Editing a minibinder against a Halanaerobium alpha amylase

The target is the alpha amylase catalytic region from Halanaerobium.

Target sequence: MIDLTGDKKNMVILQAFHWNCLNDWWKEISAIAEEISIKGFDAVWLPPPSKGMAGDNSMGYDIKEHYNLNSKFGDKKSLKELINKLHKNDVEVMADLVLGHMLGEKKEWNPYFKKKTYTKFEERHFPKNYEHFCHECGNCQSRNSFGETVCYYSDNAYMKDGLIDWAKWLKYEIGFDSFRLDNLKDMRWDFSKDFAAEFIDHTFMVGEYWSGDDEYLNGFINHTNLNVFNFPLYYNIKEMCMNPLFSMRNLEKTSKKNKINFLSNHDIERDERDFNKDAIITNKELGYAYILFQDNPAVIYWNDYFKYALREKLDELINLRKNSIDKKLELITLNDDIYHARRGRYNIIINNGYDSYNYSGLDVKGRDYEIFIQD

Starting binder sequence: SLLDVLDEFPDEAQRQKAAGLLMELARAAYFANEGDPDAELDDEDGFGGLTRAQREAIRAEIRREVRS

Computed backbone of the complex, before any changes:
């Protein structure tokens, strides 16, 4: 039986990157490691550390050389120094693992497709060729990927075993504590299960399965024993934040087991370049008020904390969580406009309606929330 | 394949810039389509889950940004 989060169920995770990160990013995060801890973050999620095909233009999702930690973010030395400094400040470090695809710069003759394909990877420690990518081997899923889709079980499971060894190297040699798994939707469920089985007893993992279909996600969770980002809740929160006619009852209609809550990420919001119409552009504080009061781990996106004017409210919500998370979550009122929950003496009321809501003399304005203590 | 746009840029710095834009724009478009039931997806090896219009727009943007 998988332990969903074990001691991690109460975690506040900082996604410690955005699409336009500065060069030397490991040093930038290292410079604020103490602040990250003091502000109540239990972990940071770092961008993929391995060399991408795009070089200094890479955010790491175009992985080319798994064991080469030279990137725009830094190198092996600076990454290990960052991890050590975060650990000294009691902050765990989550690696972003790209397991589903690779992006190469060298073509080779591919006898399966009878053409040249970008499948030649010459990394000394983990070389790959056309045999290691999808070629109708009977085990390939849909080609909804961002490069050459990995074939996990060909060549005596070369890629399955190699990716597991790589993840072990990241954990035990480099020092990462936990994993975020990129784009599980394009990966075979049986590989996701096999990968999870290697780490389940001692490594917290969360996967990105981008789907608002809660029942389908629960099927994936049951098959693989992986935690996933809570996309069904994300879509409901997006509707809440953008629509005062949203029924607050809908926040509680999706399952909470094996879910990590969030409002945004680097694929949803890209600073000043955004092709993704799903971004939450207003009233984000209502969404964070909800997810930070839940029993689930919560992710705070870098730009929501550092770029947009939410930091003071997020600091307050994080403090509320830290002071109350050991108390049972009790739902007091849930209707079309109002979410009221309590943890011991600590209360939050979220009012998504137009009209003010009065609770025992406290007025909660429409499209606002209030935190209070009640003995 | 959208990967073949990289063949237009034999200069390493330009090709790396093109690859970076390709990944950025394709991921944004791919995930935008998850909420659009009317999207007419065009299945190409390596960058599935995009419409034909999106693929052409991404190629055009890469050419514009890298060649300038």
């Amino acid at each position: 039986m998988i332990d969903l989060t074990g001691d991690k169920k109460n975690m506040v995770i900082l996604q410690a990157f955005h699409w336009n990160c500065l060069n030397d990013w490991w040093k930038e995060i290292s410079a604020i490691a103490e602040e990250i801890s003091i502000k109540g973050f239990d972990a940071v999620w770092l961008p993929p550390p391995s060399k991408g095909m795009a070089g200094d233009n890479s955010m790491g999702y175009d992985i080319k050389e798994h064991y080469n930690l030279n990137s725009k973010f830094g190198d092996k030395k600076s990454l290990k120094e960052l991890i050590n400094k975060l650990h000294k400040n009691d902050v765990e470090v989550m690696a972003d693992l790209v397991l589903g695809h690779m992006l190469g710069e060298k073509k080779e003759w591919n006898p399966y497709f009878k053409k040249k394909t970008y499948t030649k990877f010459e990394e000394r420690h983990f070389p790959k060729n056309y045999e290691h990518f999808c070629h109708e081997c009977g085990n390939c899923q849909s080609r909804n990927s961002f490069g050459e889709t990995v074939c996990y079980y060909s060549d005596n499971a070369y890629m399955k075993d190699g990716l597991i060894d790589w993840a072990k190297w990241l954990k035990y040699e480099i020092g990462f504590d936990s994993f975020r798994l990129d784009n599980l939707k394009d990966m075979r469920w049986d590989f996701s299960k096999d990968f999870a089985a290697e780490f389940i007893d001692h490594t917290f993992m969360v996967g990105e399965y981008w789907s608002g279909d809660d029942e389908y996600l629960n099927g994936f969770i049951n098959h693989t024993n992986l935690n996933v980002f809570n996309f069904p809740l994300y879509y409901n929160i997006k509707e809440m934040c953008m629509n005062p006619l949203f029924s607050m009852r809908n926040l509680e209609k999706t399952s909470k087991k094996n879910k990590i809550n969030f409002l945004s990420n680097h694929d949803i919001e890209r600073d000043e370049r955004d092709f993704n119409k799903d971004a939450i552009i207003t009233n984000k504080e209502l969404g964070y008020a909800y997810i930070l009061f839940q029993d689930n781990p919560a992710v705070i996106y870098w730009n929501d904390y550092f770029k947009y004017a939410l930091r003071e409210k997020l600091d307050e919500l994080i403090n509320l969580r830290k002071n109350s998370i050991d108390k049972k979550l009790e739902l007091i009122t849930l209707n079309d406009d109002i979410y009221h929950a309590r943890r011991g003496r600590y209360n939050i009321i979220i009012n998504n309606g137009y009209d003010s809501y009065n609770y025992s003399g406290l007025d909660v304005k429409g499209r606002d929330y209030e935190i209070f203590i009640q003995d | 394949s959208l990967l073949d746009v990289l063949d237009e840029f034999p200069d390493e710095a330009q090709r790396q810039k093109a690859a970076g834009l390709l990944m950025e724009l394709a991921r944004a478009a791919y995930f935008a389509n998850e909420g659009d039931p009317d999207a007419e997806l065009d299945d190409e090896d390596g960058f599935g889950g995009l419409t034909r219009a999106q693929r052409e727009a991404i190629r055009a943007e890469i050419r514009r940004e890298v060649r300038s």

All structures and outcomes here were computed, not measured, with each edit's effect inferred from a predicted interface.

The first mutant changed the starting binder, the initial reference, from Q to R at position 16, E to R at 24 and F to Y at 31. Q16 had touched target A54, E24 had paired with target R273, and F31 had packed against target F146, W210 and D267. The predicted effect was neutral, so the reference stayed. R16 and R24 formed salt bridges with target E105 and D271, and Y31 hydrogen-bonded to target E208. Both arginines also neared positive charges, perhaps offsetting these additions.

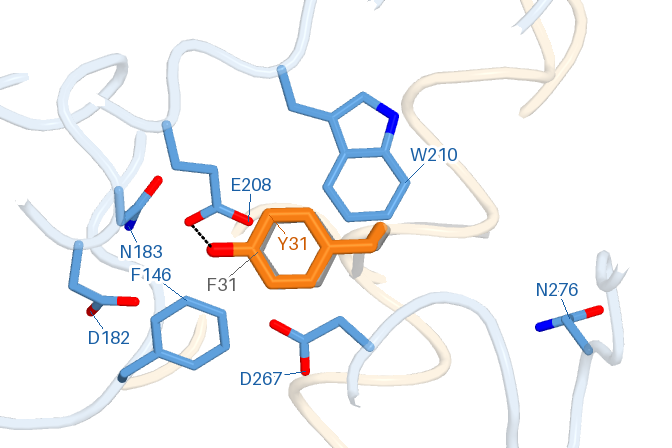
F to Y at position 31 near target F146, E208 and W210, with the old side chain gray, the new one orange and target residues blue. Dashes in these pictures mark polar contacts in a single prediction; a bond that most other predictions lack is treated as absent in the text.

Mutant 2 changed R to N at position 27 and E to D at 34, residues that had formed salt bridges with target D182 and D267, and with target K185, respectively. It was a poorer predicted binder and was dropped. N27 hydrogen-bonded to target R270, and D34 switched to target K277. The shorter side chains probably could not reach the original partners.

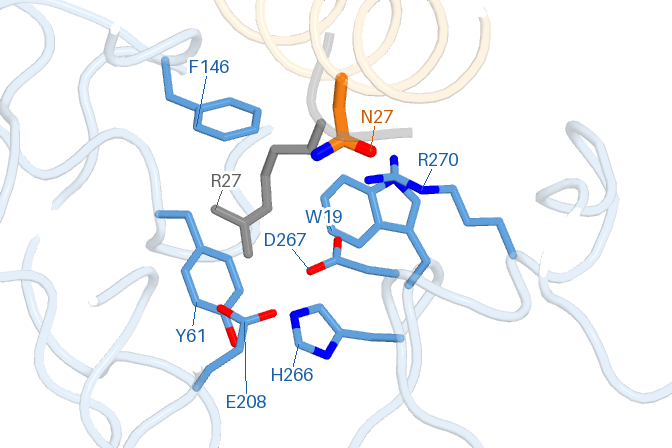
R to N at position 27, amid target W19, Y61, D267 and R270.

Next came A to V at position 26, which had grazed target F146, and D to P at 36, a loop site without steady contact. The pair was expected to hurt and was set aside. V26 packed on target F146, but binder R27 lost target Y61. Added bulk or a stiffer loop may have shifted the helix.

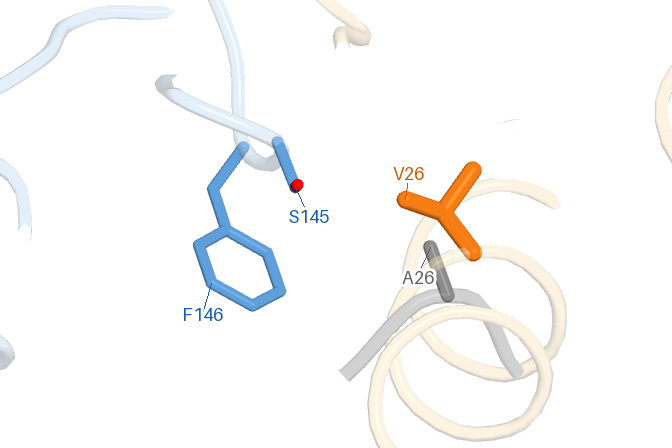
A to V at position 26, beside target S145 and F146.

Mutant 4 combined A to F at position 19 with F to V at 47. A19 had rested on target M53 and A54, and F47 on target L103, F146 and G147. The result was a large predicted loss, and neither edit was kept. F19 reached target L103, while V47 only brushed target S145. Lost aromatic packing or crowding at 19 could be responsible.

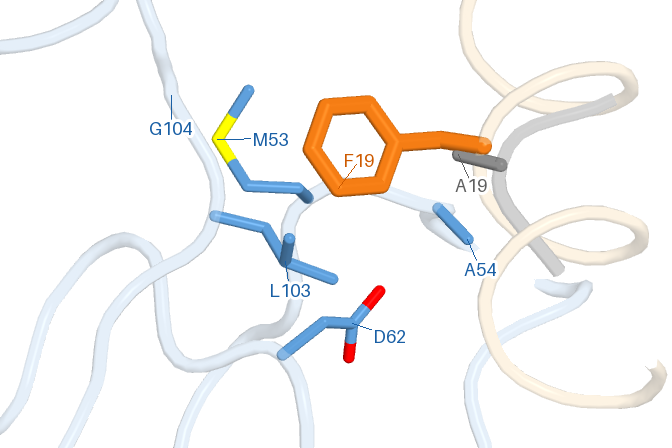
A to F at position 19, near target M53, A54 and L103.

Mutant 5 changed L to M at position 3, which had packed on target L103 and Y118, and L to T at 25, which had touched target F275. Predicted binding was essentially unchanged, as was the reference. M3 kept both partners and added target G147, while T25 lost contact, suggesting that packing from 25 is dispensable.

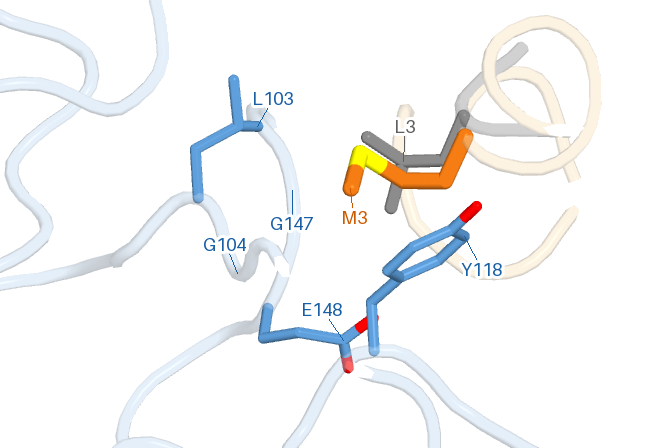
L to M at position 3, near target L103, Y118 and G147.

Mutant 6 revisited the contact with target F275 through L to F at position 25, alongside E to P at 65, which had no steady partner. The predicted effect was strongly negative, and both were discarded. F25 still touched target F275, so its contacts explain little. Proline lacks the backbone hydrogen that helices rely on and may have disturbed the binder's third helix.

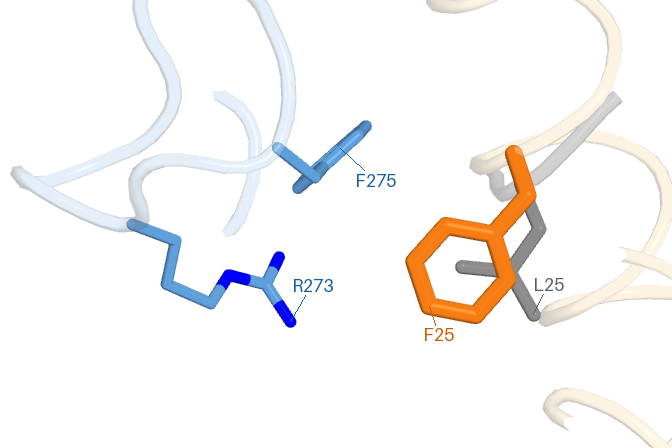
L to F at position 25, beside target R273 and F275.

Mutant 7 carried L to H at position 3, D to F at 7 and E to R at 24. L3 had packed on target L103 and Y118, D7 had bonded to target K107 and Y118, and E24 had paired with target R273. This better predicted binder became the reference. H3 kept the packing and hydrogen-bonded to the backbone of target G104, F7 lay against target M53, E105 and Y118, and R24 paired with target D271 and D274. A snugger first helix is a plausible cause, since R24 had also appeared in the neutral first mutant.

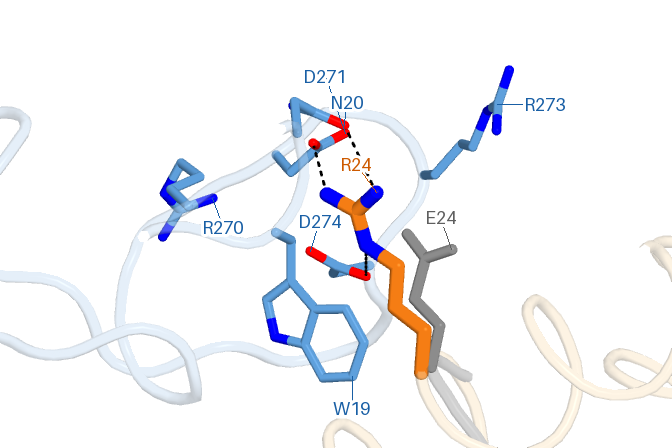
E to R at position 24, near target W19, D271, R273 and D274.

Mutant 8 changed F to L at position 31 and E to Y at 34. F31 had contacted target F146, N183, W210 and D267, and E34 target K185 and W210. With no clear predicted gain or loss, the reference stood. L31 retained target W210 and D267, while Y34 gave up the salt bridge but reached target S211, G212 and Y235, possibly compensating.

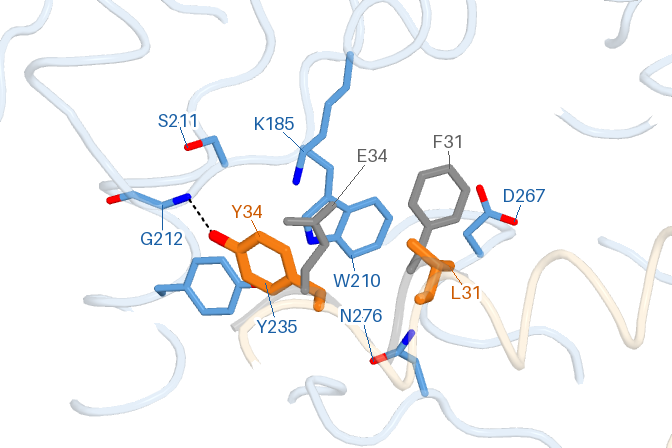
F to L at position 31 and E to Y at 34, around target K185, W210 and Y235.

In mutant 9, the edits were A to R at position 28, which had touched target D274, and Y to K at 30, which had packed on target F146 and hydrogen-bonded to target R143 and D186. The predicted effect was positive, and both entered the reference. R28 formed a salt bridge with target D271, and K30 with target D186. Matching these acidic sites likely outweighed placing K30 near target R143, though neither edit was tested alone.

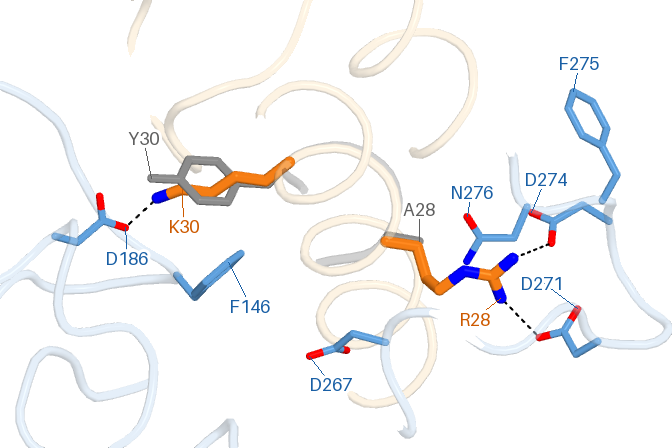
A to R at position 28 and Y to K at 30, near target F146, D186 and D271.

Mutant 10 changed D to T at position 4, R to K at 28 and A to G at 32. D4 had hydrogen-bonded to target Y118, R28 had paired with target D271, and A32 had skimmed target D278. The prediction stayed level, and nothing was adopted. T4 lost contact and G32 remained peripheral, but K28 preserved the salt bridge, suggesting that either basic residue serves.

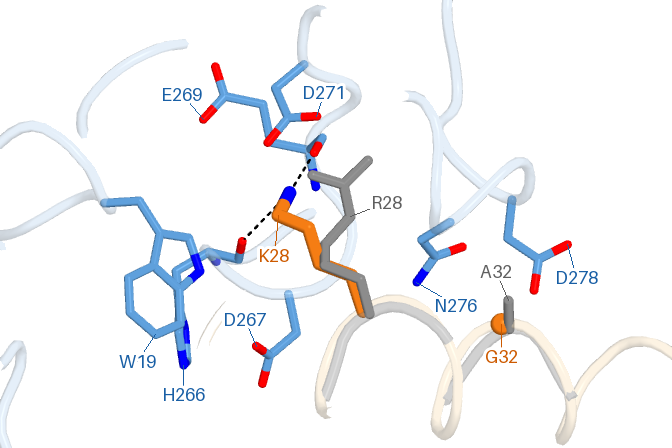
R to K at position 28 and A to G at 32, near target D267, D271 and D278.

Mutant 11 changed R to Q at position 15, which had grazed target E105, and R to E at 24, which had paired with target D271. It was a comparable predicted binder, leaving the reference in place. Q15 made no steady contact, and E24 returned to target R273. With both charges nearby, position 24 can apparently find a partner either way.

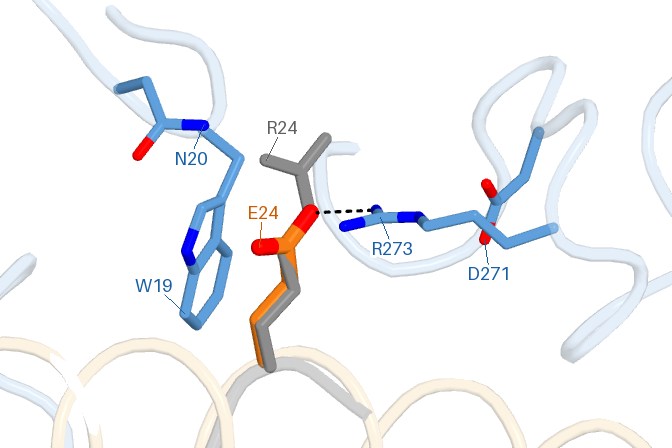
R to E at position 24, near target W19, D271 and R273.

Mutant 12 changed V to I at position 5, F to D at 7 and K to Y at 30. V5 had no steady partner, F7 had packed on target M53, E105 and Y118, and K30 had paired with target D186. This was a predicted loss and was not kept. I5 stayed off the target, D7 regained target K107, and Y30 only hydrogen-bonded and packed where K30 had also matched charge. F7, K30 or both probably contributed to the earlier gains.

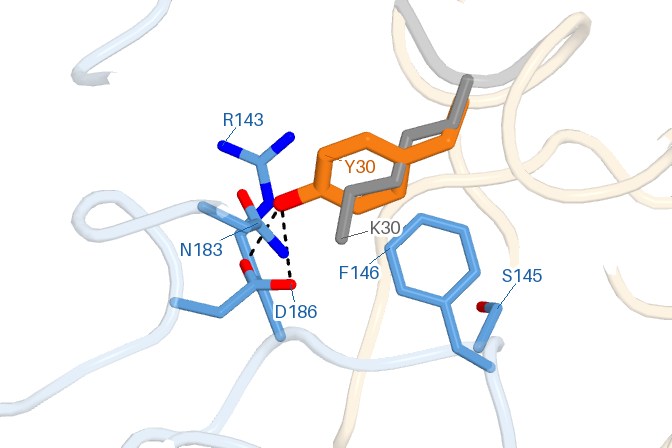
K to Y at position 30, near target R143, F146 and D186.

Mutant 13 changed F to E at position 31, which had packed against target F146, N183, W210 and D267, and E to A at 65, which had brushed target R273. The edits were expected to hurt and were dropped. E31 kept only target W210, and A65 made no steady contact. Unlike tyrosine or leucine, glutamate probably suits this aromatic and acidic pocket poorly.

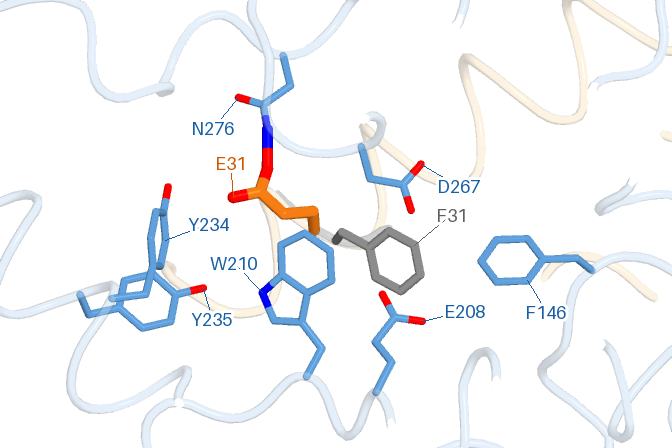
F to E at position 31, amid target F146, E208, W210 and D267.

The best design was mutant 9, a far better predicted binder than the start, carrying H3, F7, R24, R28 and K30.

Final binder sequence: SLHDVLFEFPDEAQRQKAAGLLMRLARRAKFANEGDPDAELDDEDGFGGLTRAQREAIRAEIRREVRS

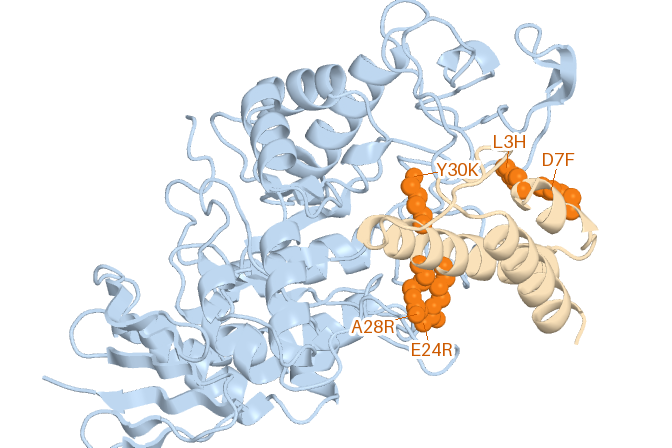
The final complex, with the target pale blue, the binder pale orange and side chains that differ from the start as orange spheres.

For this target, the predictions favor basic residues along the binder's second helix: R27 against target D182 and D267, R or K at 28 against target D271, and K30 against target D186. They favor packing from binder H3 and F7 around target Y118, F47 against target L103 and F146, and a large uncharged side chain at 31 against target W210. Binder position 24 accepts either charge. Although edits were always combined, the predictions argue against shortening R27 or F47, enlarging A19 or A26, placing an acid at 31, or introducing proline at 36 or 65.